Fitting a nanobody to a Tex-like protein domain

A protein surface that mixes charged and oily groups poses an awkward chemical problem. Covering its nonpolar patches is favorable, but any charge stripped of water along the way needs a new partner. The site here, on a Tex-like protein N-terminal domain-containing protein from Pseudomonadota, was such a surface: mostly helical, with glutamates and arginines scattered among alanines, glycines and larger hydrophobic residues.

The target sequence: MQFMDVNQRIISRLATELSVRPEQVAATVELLDGGATVPFIARYRKEVTGALDDIQLRQLDERLRYLRELEERRVAVLAAIDEQGKLDATLKASIEAAETKQRLEDLYLPFKRSVVPRRRLRVRRG

The starting binder, a nanobody of 121 residues: QVQLQESGGGLVQPGGSLRLSCAASGRTGRRILSSWFRQAPGKEREFVAVAFSSKNLTFYADSVQGRFTVSRDDAKNTVYLQMNSLKPEDTAVYYCAIDTIDPGRDFDLYWGQGTQVTVSS

Here is the predicted structure of the unmutated complex.
């Protein structure tokens, strides 16, 4: 059970990465999710974002996408390991704490069914 | 078109409490931000609090954290700011700001006219 909502964690992470306040990130995320573009936000919503500039907004947009993909992958990894019956509390905690796609994939590697398909090992010139 | 009306301001002693209301009327799209700002004499308008539309998330300026609470009543199209343990430094005109989106359409940002809060002994 997580102590913070996924969106709260992503907003806090982005605020730290960009050295801005969490409310600036939260406002920007709501606008982006509503369909606003980075140029629109930069030009027309300065007051509600605390005047985030084009560079900050582009980085926020890119990092938001990354962090959301990480959470989607985390859920998939947890489900895959649980389906195998191998998800213990220690491993679950490690996966929930992973902060990068690389760390998450490293934790998942031992549970993949096959790293090298047998067909590839047999497919040789000969 | 959205019209915002703040109310609940007034004169209060230090340590007192006030509850501000911001009632939205007219045709609204989905409200995506419901925020409070304030402006003291001779100062720039500053952020106070915000409530998210889709979640029970709130954020506060450091100066009001732990003393102010923002909340929403979506059935009444109203945003509230509960202000406790008020200090003279909280004296300002308080403004409500609501950002909305129509389905597949433009973003519209609305500001209220402001309500005066004065904290003085």
């Amino acid at each position: 059970m997580q102590f913070m909502d996924v969106n709260q964690r992503i907003i806090s992470r982005l605020a730290t990465e960009l050295s801005v306040r969490p409310e600036q990130v939260a406002a920007t995320v709501e606008l982006l999710d509503g369909g606003a573009t980075v140029p629109f936000i930069a030009r027309y919503r300065k007051e509600v974002t605390g005047a985030l500039d084009d560079i900050q907004l582009r980085q926020l947009d890119e990092r938001l996408r990354y962090l959301r993909e990480l959470e989607e992958r985390r859920v998939a990894v947890l489900a895959a390991i649980d389906e195998q019956g191998k998800l213990d509390a220690t491993l679950k905690a490690s996966i929930e704490a992973a902060e990068t796609k690389q760390r998450l994939e490293d934790l998942y590697l031992p549970f993949k069914r096959s790293v090298v398909p047998r067909r590839r090992l047999r497919v040789r010139r000969g | 078109q959205v019209q915002l009306q703040e109310s609940g301001g007034g004169l209060v002693q230090p340590g007192g409490s006030l509850r501000l209301s911001c009632a939205a009327s007219g045709r609204t799209g989905r409200r995506i931000l419901s925020s409070w700002f304030r402006q003291a004499p001779g100062k720039e308008r500053e952020f106070v609090a915000v409530a998210f539309s889709s979640k029970n998330l709130t954020f506060y300026a450091d100066s009001v954290q732990g003393r102010f609470t923002v909340s929403r009543d979506d059935a009444k199209n109203t945003v509230y700011l509960q202000m406790n343990s008020l200090k003279p430094e909280d004296t300002a005109v308080y403004y409500c700001a609501i950002d909305t989106i129509d389905p597949g359409r433009d973003f519209d940002l609305y500001w209220g006219q402001g309500t005066q809060v004065t904290v003085s002994s």

All structures and binding effects here are computed estimates that would need confirming by experiment. Numbering is sequential along each chain, with no antibody scheme applied. Each variant was made from, and compared with, the best design up to that point, called the parent sequence.

The first change was F52V in CDR2, one of the nanobody's binding loops, where the phenylalanine lay against target A26 and E30. With valine, the binder was predicted to grip the target far more loosely than the parent sequence did. The variant had no reliable placement on the target, perhaps because valine is too short to cover the helix face as the ring had. F52 stayed.

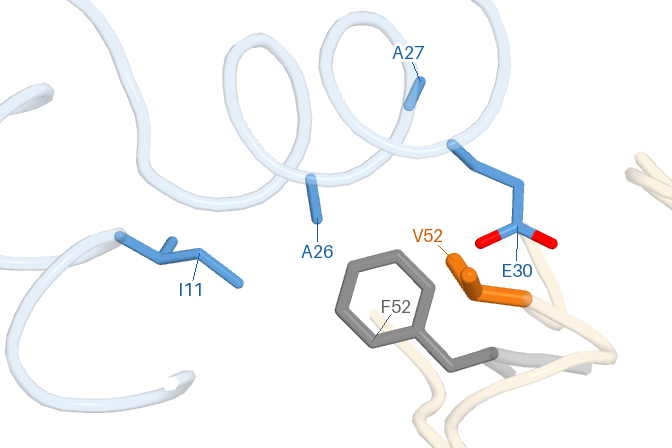
F52V near target I11, A26, A27 and E30, with the old side chain gray, the new one orange and target residues blue. Only one of the repeated predictions is pictured each time, with dashes for its possible hydrogen bonds; the text counts only contacts that most of the models share.

The next variant combined S35W in CDR1 with I101V and D108S in CDR3. Binder S35 had no lasting contact, I101 rested on target G34, and D108 grazed target R45. The modelled complex bound more tightly, and this became the parent sequence. W35 reached target V48, while V101 and S108 only brushed G34 and R45. New hydrophobic contact was a plausible source of the gain, but this variant alone could not apportion credit.

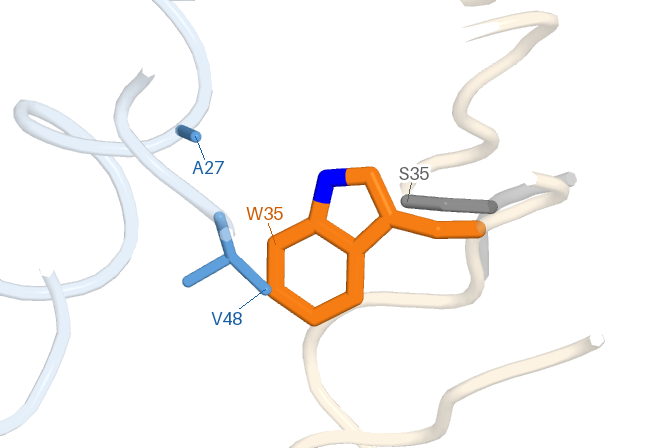
S35W with target A27 and V48.

F59N replaced a CDR2 ring that touched target I11, P22, E23 and A26. The predicted association deteriorated sharply, and the change was dropped. No convincing arrangement of the complex emerged. A small, polar amide was probably a poor cover for this largely nonpolar patch.

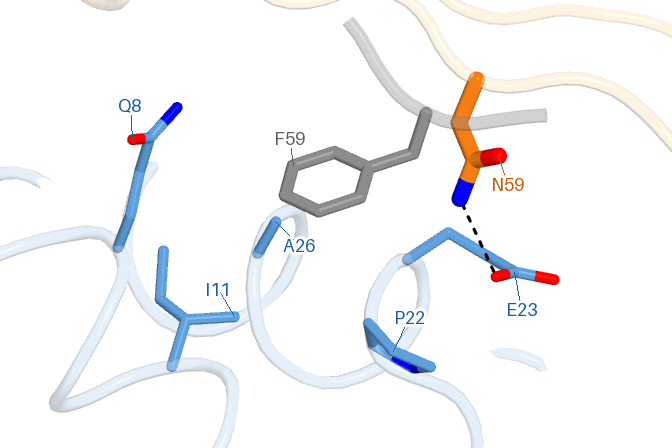
F59N with target Q8, I11, P22, E23 and A26.

I32L altered a CDR1 residue that leaned on target E30. The prediction placed it far below the parent sequence, with no dependable binding position. Leucine has the same atoms as isoleucine but branches farther from the backbone, so the loop may have been sensitive to shape. The light original contact did not explain so large a loss.

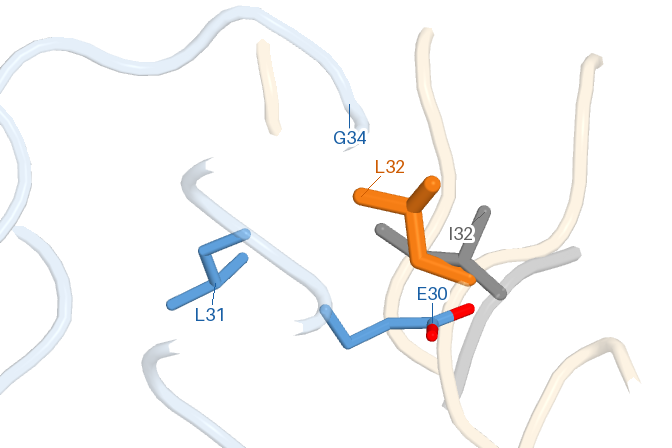
I32L with target E30, L31 and G34.

S108P put proline into CDR3, where serine had only skimmed target R45. This binder was expected to hold the target much more loosely, and it found no settled position. Proline restricts the backbone and lacks an amide hydrogen, which may have disturbed its neighbors, binder F107 and L109, both in contact with the target.

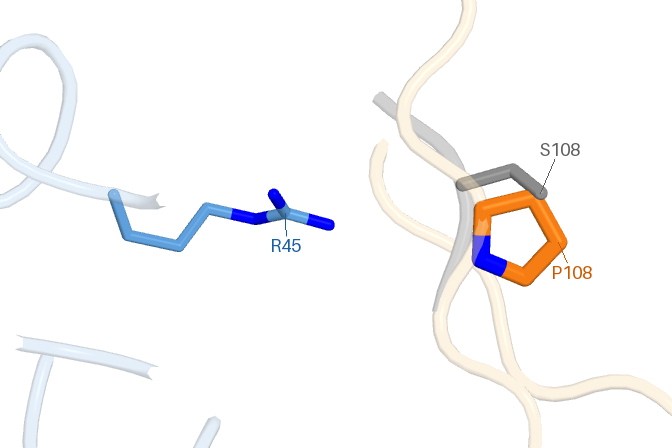
S108P beside target R45.

R105F exchanged a CDR3 arginine that lay against target G35. The computed complex bound less tightly than that of the parent sequence. The phenylalanine made only glancing contact with target G34, suggesting that the rigid ring could not follow the surface as the flexible arginine had. R105 was kept.

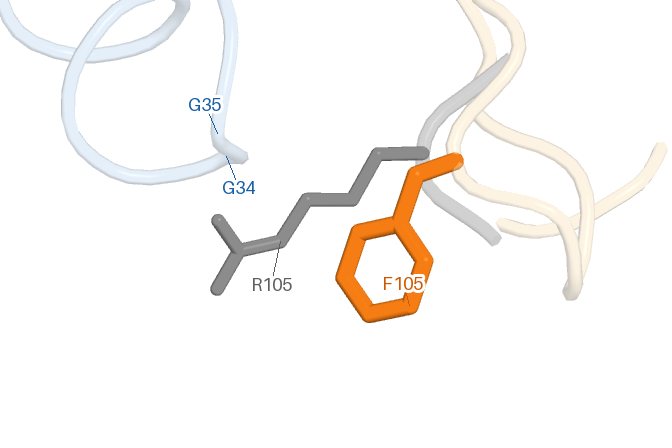
R105F with target G34 and G35.

W35S restored the original serine in place of the tryptophan touching target V48, leaving binder V101 and S108 as they were. The modelled association seemed to weaken. Serine lost the V48 contact, and although binder I32 now touched target L31 and binder S53 hydrogen-bonded to target E30, these evidently did not compensate. This isolated the tryptophan as useful in its own right, and it stayed.

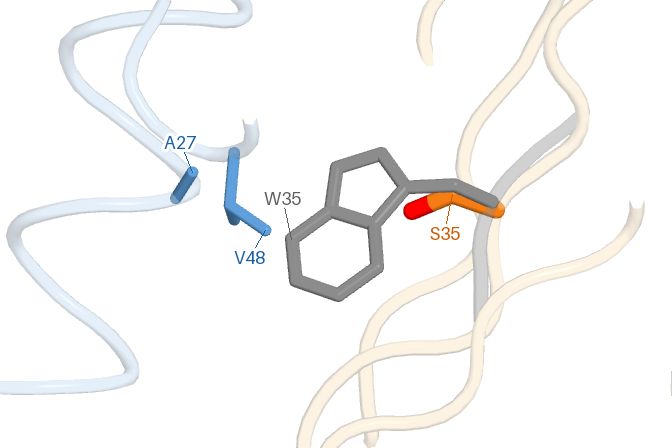
W35S with target A27 and V48.

F107Y added a hydroxyl to the CDR3 ring that nestled among target L31, G34, G35, A36 and F40. The calculation put it far below the parent sequence. Tyrosine kept most of those contacts and formed hydrogen bonds to the target backbone at L31, G34, G35 and A36, so the contacts alone did not account for the loss. Burying a hydroxyl in this snug spot may have cost more than the bonds returned.

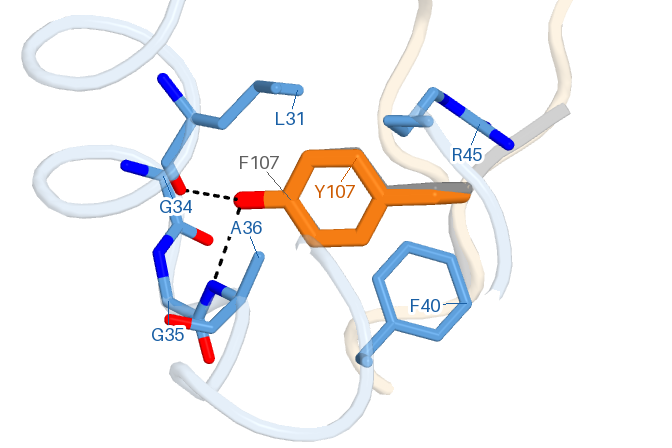
F107Y with target L31, G34, G35, A36, F40 and R45.

Another variant joined L33Y, F59S and F107Y. Binder L33, in CDR1, touched target A27, E30 and L31, while F59 covered the patch around target P22 and F107 the one around target G35. The predicted grip was far looser, and no credible complex formed. The results for F59N and F107Y made two of these changes suspect, so nothing could be concluded about L33Y itself.

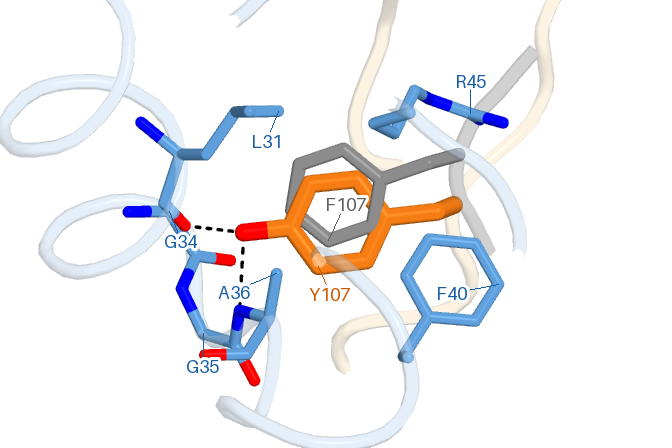
F107Y, one of the three changes, with target L31, G34, G35, A36, F40 and R45.

I32G removed the binder side chain that leaned on target E30. The complex was predicted to bind less tightly than that of the parent sequence, though the loss was smaller than with leucine. Glycine made no sustained contact. Together, the two results suggested that isoleucine helped support the loop, and that an ill-fitting side chain could cost more than none.

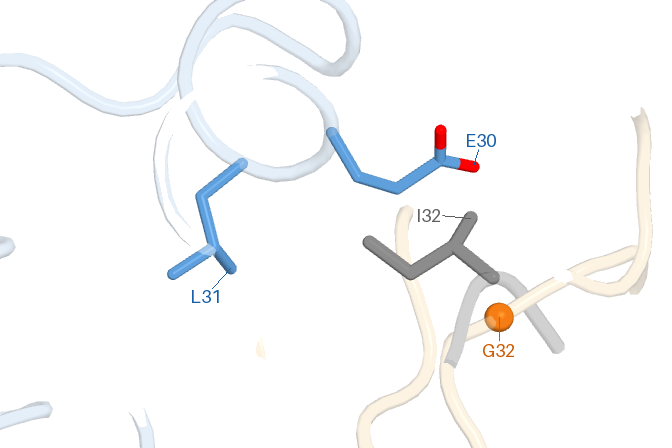
I32G with target E30 and L31.

F52Y added a hydroxyl to the binder ring over target A26 and E30. The computed association deteriorated greatly, leaving no trustworthy placement. Since valine had also fared badly, the position appeared to need the ring without extra length or polarity at its tip.

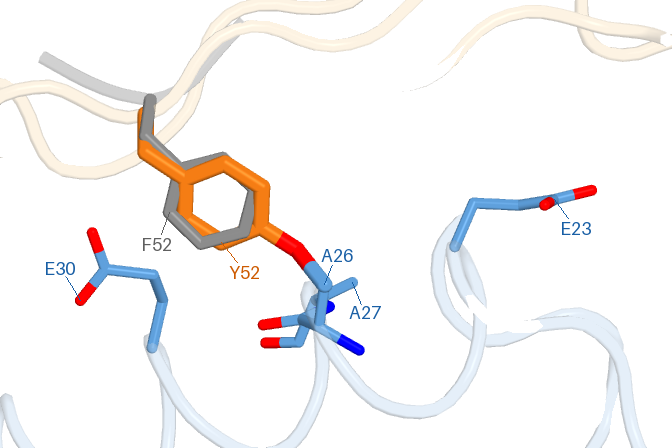
F52Y with target E23, A26, A27 and E30.

D99F, F107D and L109E were made together in CDR3. Binder D99 had formed a salt bridge with target R45, F107 had filled the patch around target G35, and L109 had touched target R45 and V48. The prediction placed this variant below the parent sequence.

The binder shifted on the target. Its F99 met target V48, D107 made no lasting contact, and E109 sat near the similarly negative target E47. Binder V101 gained contact with target L31 and binder R105 a backbone hydrogen bond with target R45, while binder W35 and W111 lost target V48 and E47, respectively. The rearrangement may have cushioned the loss, which could not be assigned to any one change.

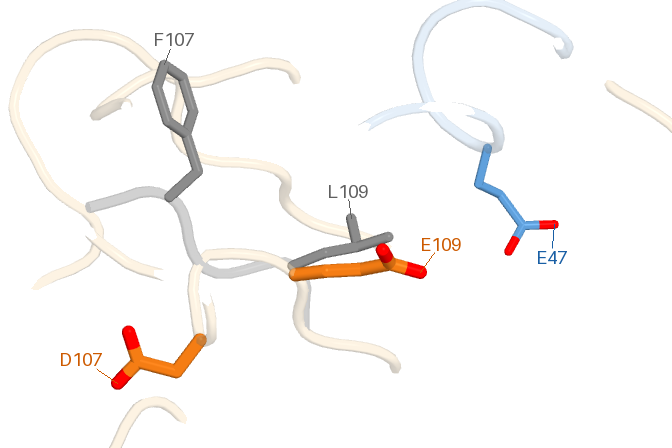
F107D and L109E near target E47, with the old binder laid onto the new pose.

S53W enlarged a CDR2 residue that had no persistent contact with the target in the parent sequence. With it, the binder was predicted to grip more tightly, and the variant became the new parent sequence. The tryptophan made no persistent contact either, so the interface offered no direct explanation. It may have steadied the loop carrying binder F52.

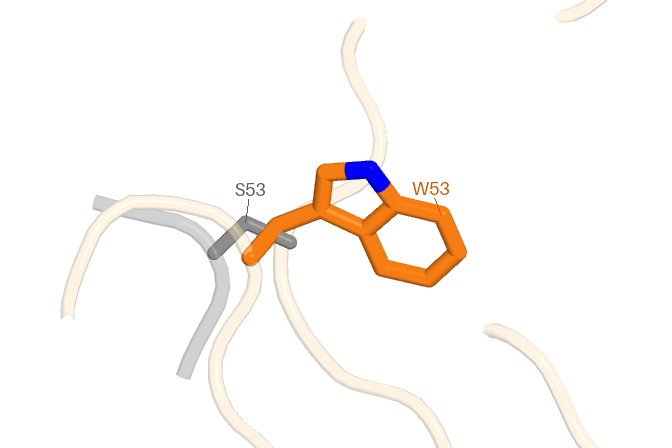
S53W, with no target residue close enough to be drawn.

G104N gave a side chain to a CDR3 position that did not regularly touch the target. The modelled complex bound about as tightly as before. Asparagine likewise stayed clear of the target, which probably explained the indifference, and glycine was retained.

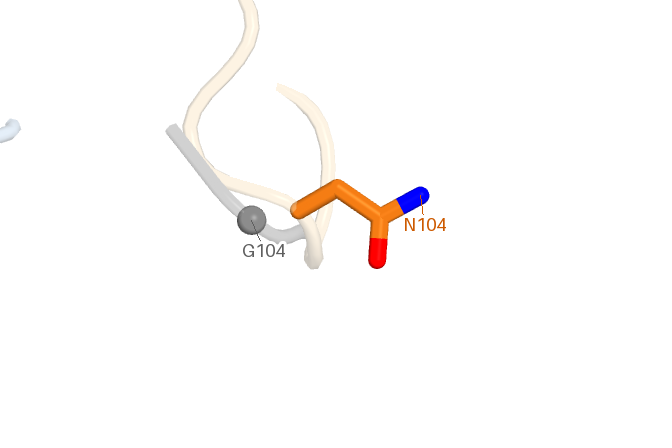
G104N, with no target residue near enough to show.

L33V shortened the CDR1 leucine lying against target A27, E30 and L31. The predicted association improved, and this became the parent sequence. Valine touched only E30, but binder R31 gained a salt bridge with target E30, binder K55 one with target D33, and binder F107 a backbone hydrogen bond with target R45. Binder F37 and W111 lost contact with target V48, and the binder's own R45 lost its salt bridge with target E47. The smaller side chain may have let the loops settle closer to the acidic residues.

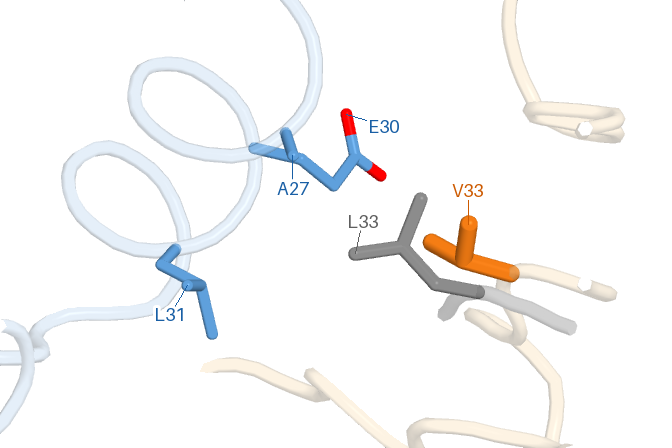
L33V with target A27, E30 and L31.

L57H replaced a CDR2 leucine resting on target Q8. The calculation placed it far below the parent sequence. Histidine touched target N7 and Q8 and hydrogen-bonded to Q8, and binder F37 and W111 regained target V48. However, the R31 salt bridge and F107 backbone bond that had arrived with L33V disappeared. The local gain may have drawn the binder out of a better overall fit, and leucine stayed.

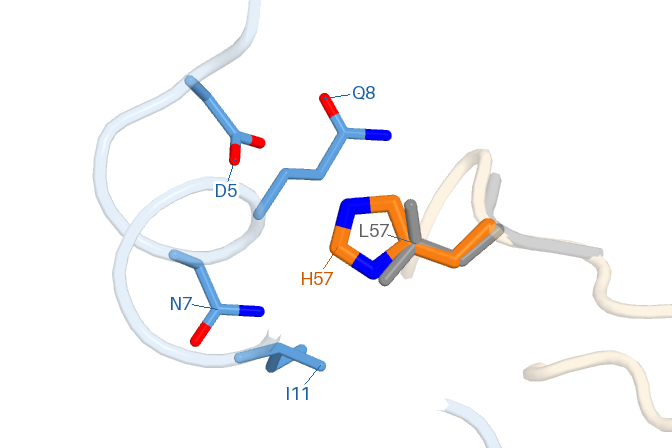
L57H with target D5, N7, Q8 and I11.

F52R put a positive charge in place of the binder ring that now spanned target A26, A27 and E30. The binder was expected to grip far more loosely, and it could not be placed with confidence. Although target E23, E30 and D33 were nearby, arginine apparently could not stand in for a flat, nonpolar face, consistent with the results for valine and tyrosine.

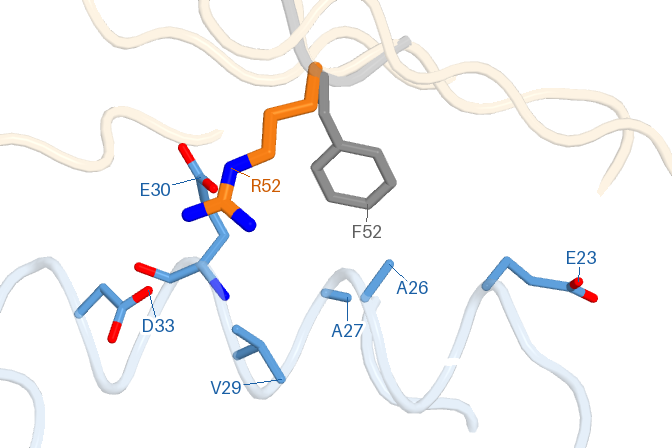
F52R near target E23, A26, A27, V29, E30 and D33, with the variant laid onto the earlier design's pose.

The best design overall was the L33V variant, which also carried S35W, S53W, I101V and D108S. It was predicted to bind far better than the starting nanobody, with a confidently modelled interface.

Its sequence: QVQLQESGGGLVQPGGSLRLSCAASGRTGRRIVSWWFRQAPGKEREFVAVAFWSKNLTFYADSVQGRFTVSRDDAKNTVYLQMNSLKPEDTAVYYCAIDTVDPGRDFSLYWGQGTQVTVSS

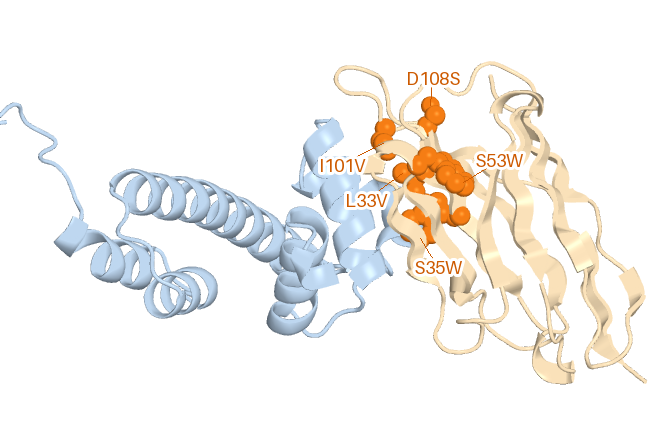
The final complex, with the target pale blue, the binder pale orange and side chains that differ from the start as orange spheres.

For this target, the predictions favored an interface carried by aromatic rings: binder F52 over target A26, A27 and E30, F59 over P22, E23 and A26, F107 against G34, G35, A36 and F40, and W35 reaching A27 and V48. Around them, they preferred isoleucine at binder position 32, the compact valine at 33, leucine at 57 and arginine at 105, along with tryptophan at 53 for reasons the contacts left open. Complementary charges completed the modelled interface, with binder R31 and K55 facing target E30 and D33, binder D62 paired with target R21, and binder D99 with target R45, though none of these was tested alone.

The predictions argued against shrinking the phenylalanines or making them polar, even by a single hydroxyl at 52 or 107, and against proline at 108. They also discouraged choosing a side chain just for its hydrogen bonds, since both Y107 and H57 made new ones in designs predicted to bind far more weakly.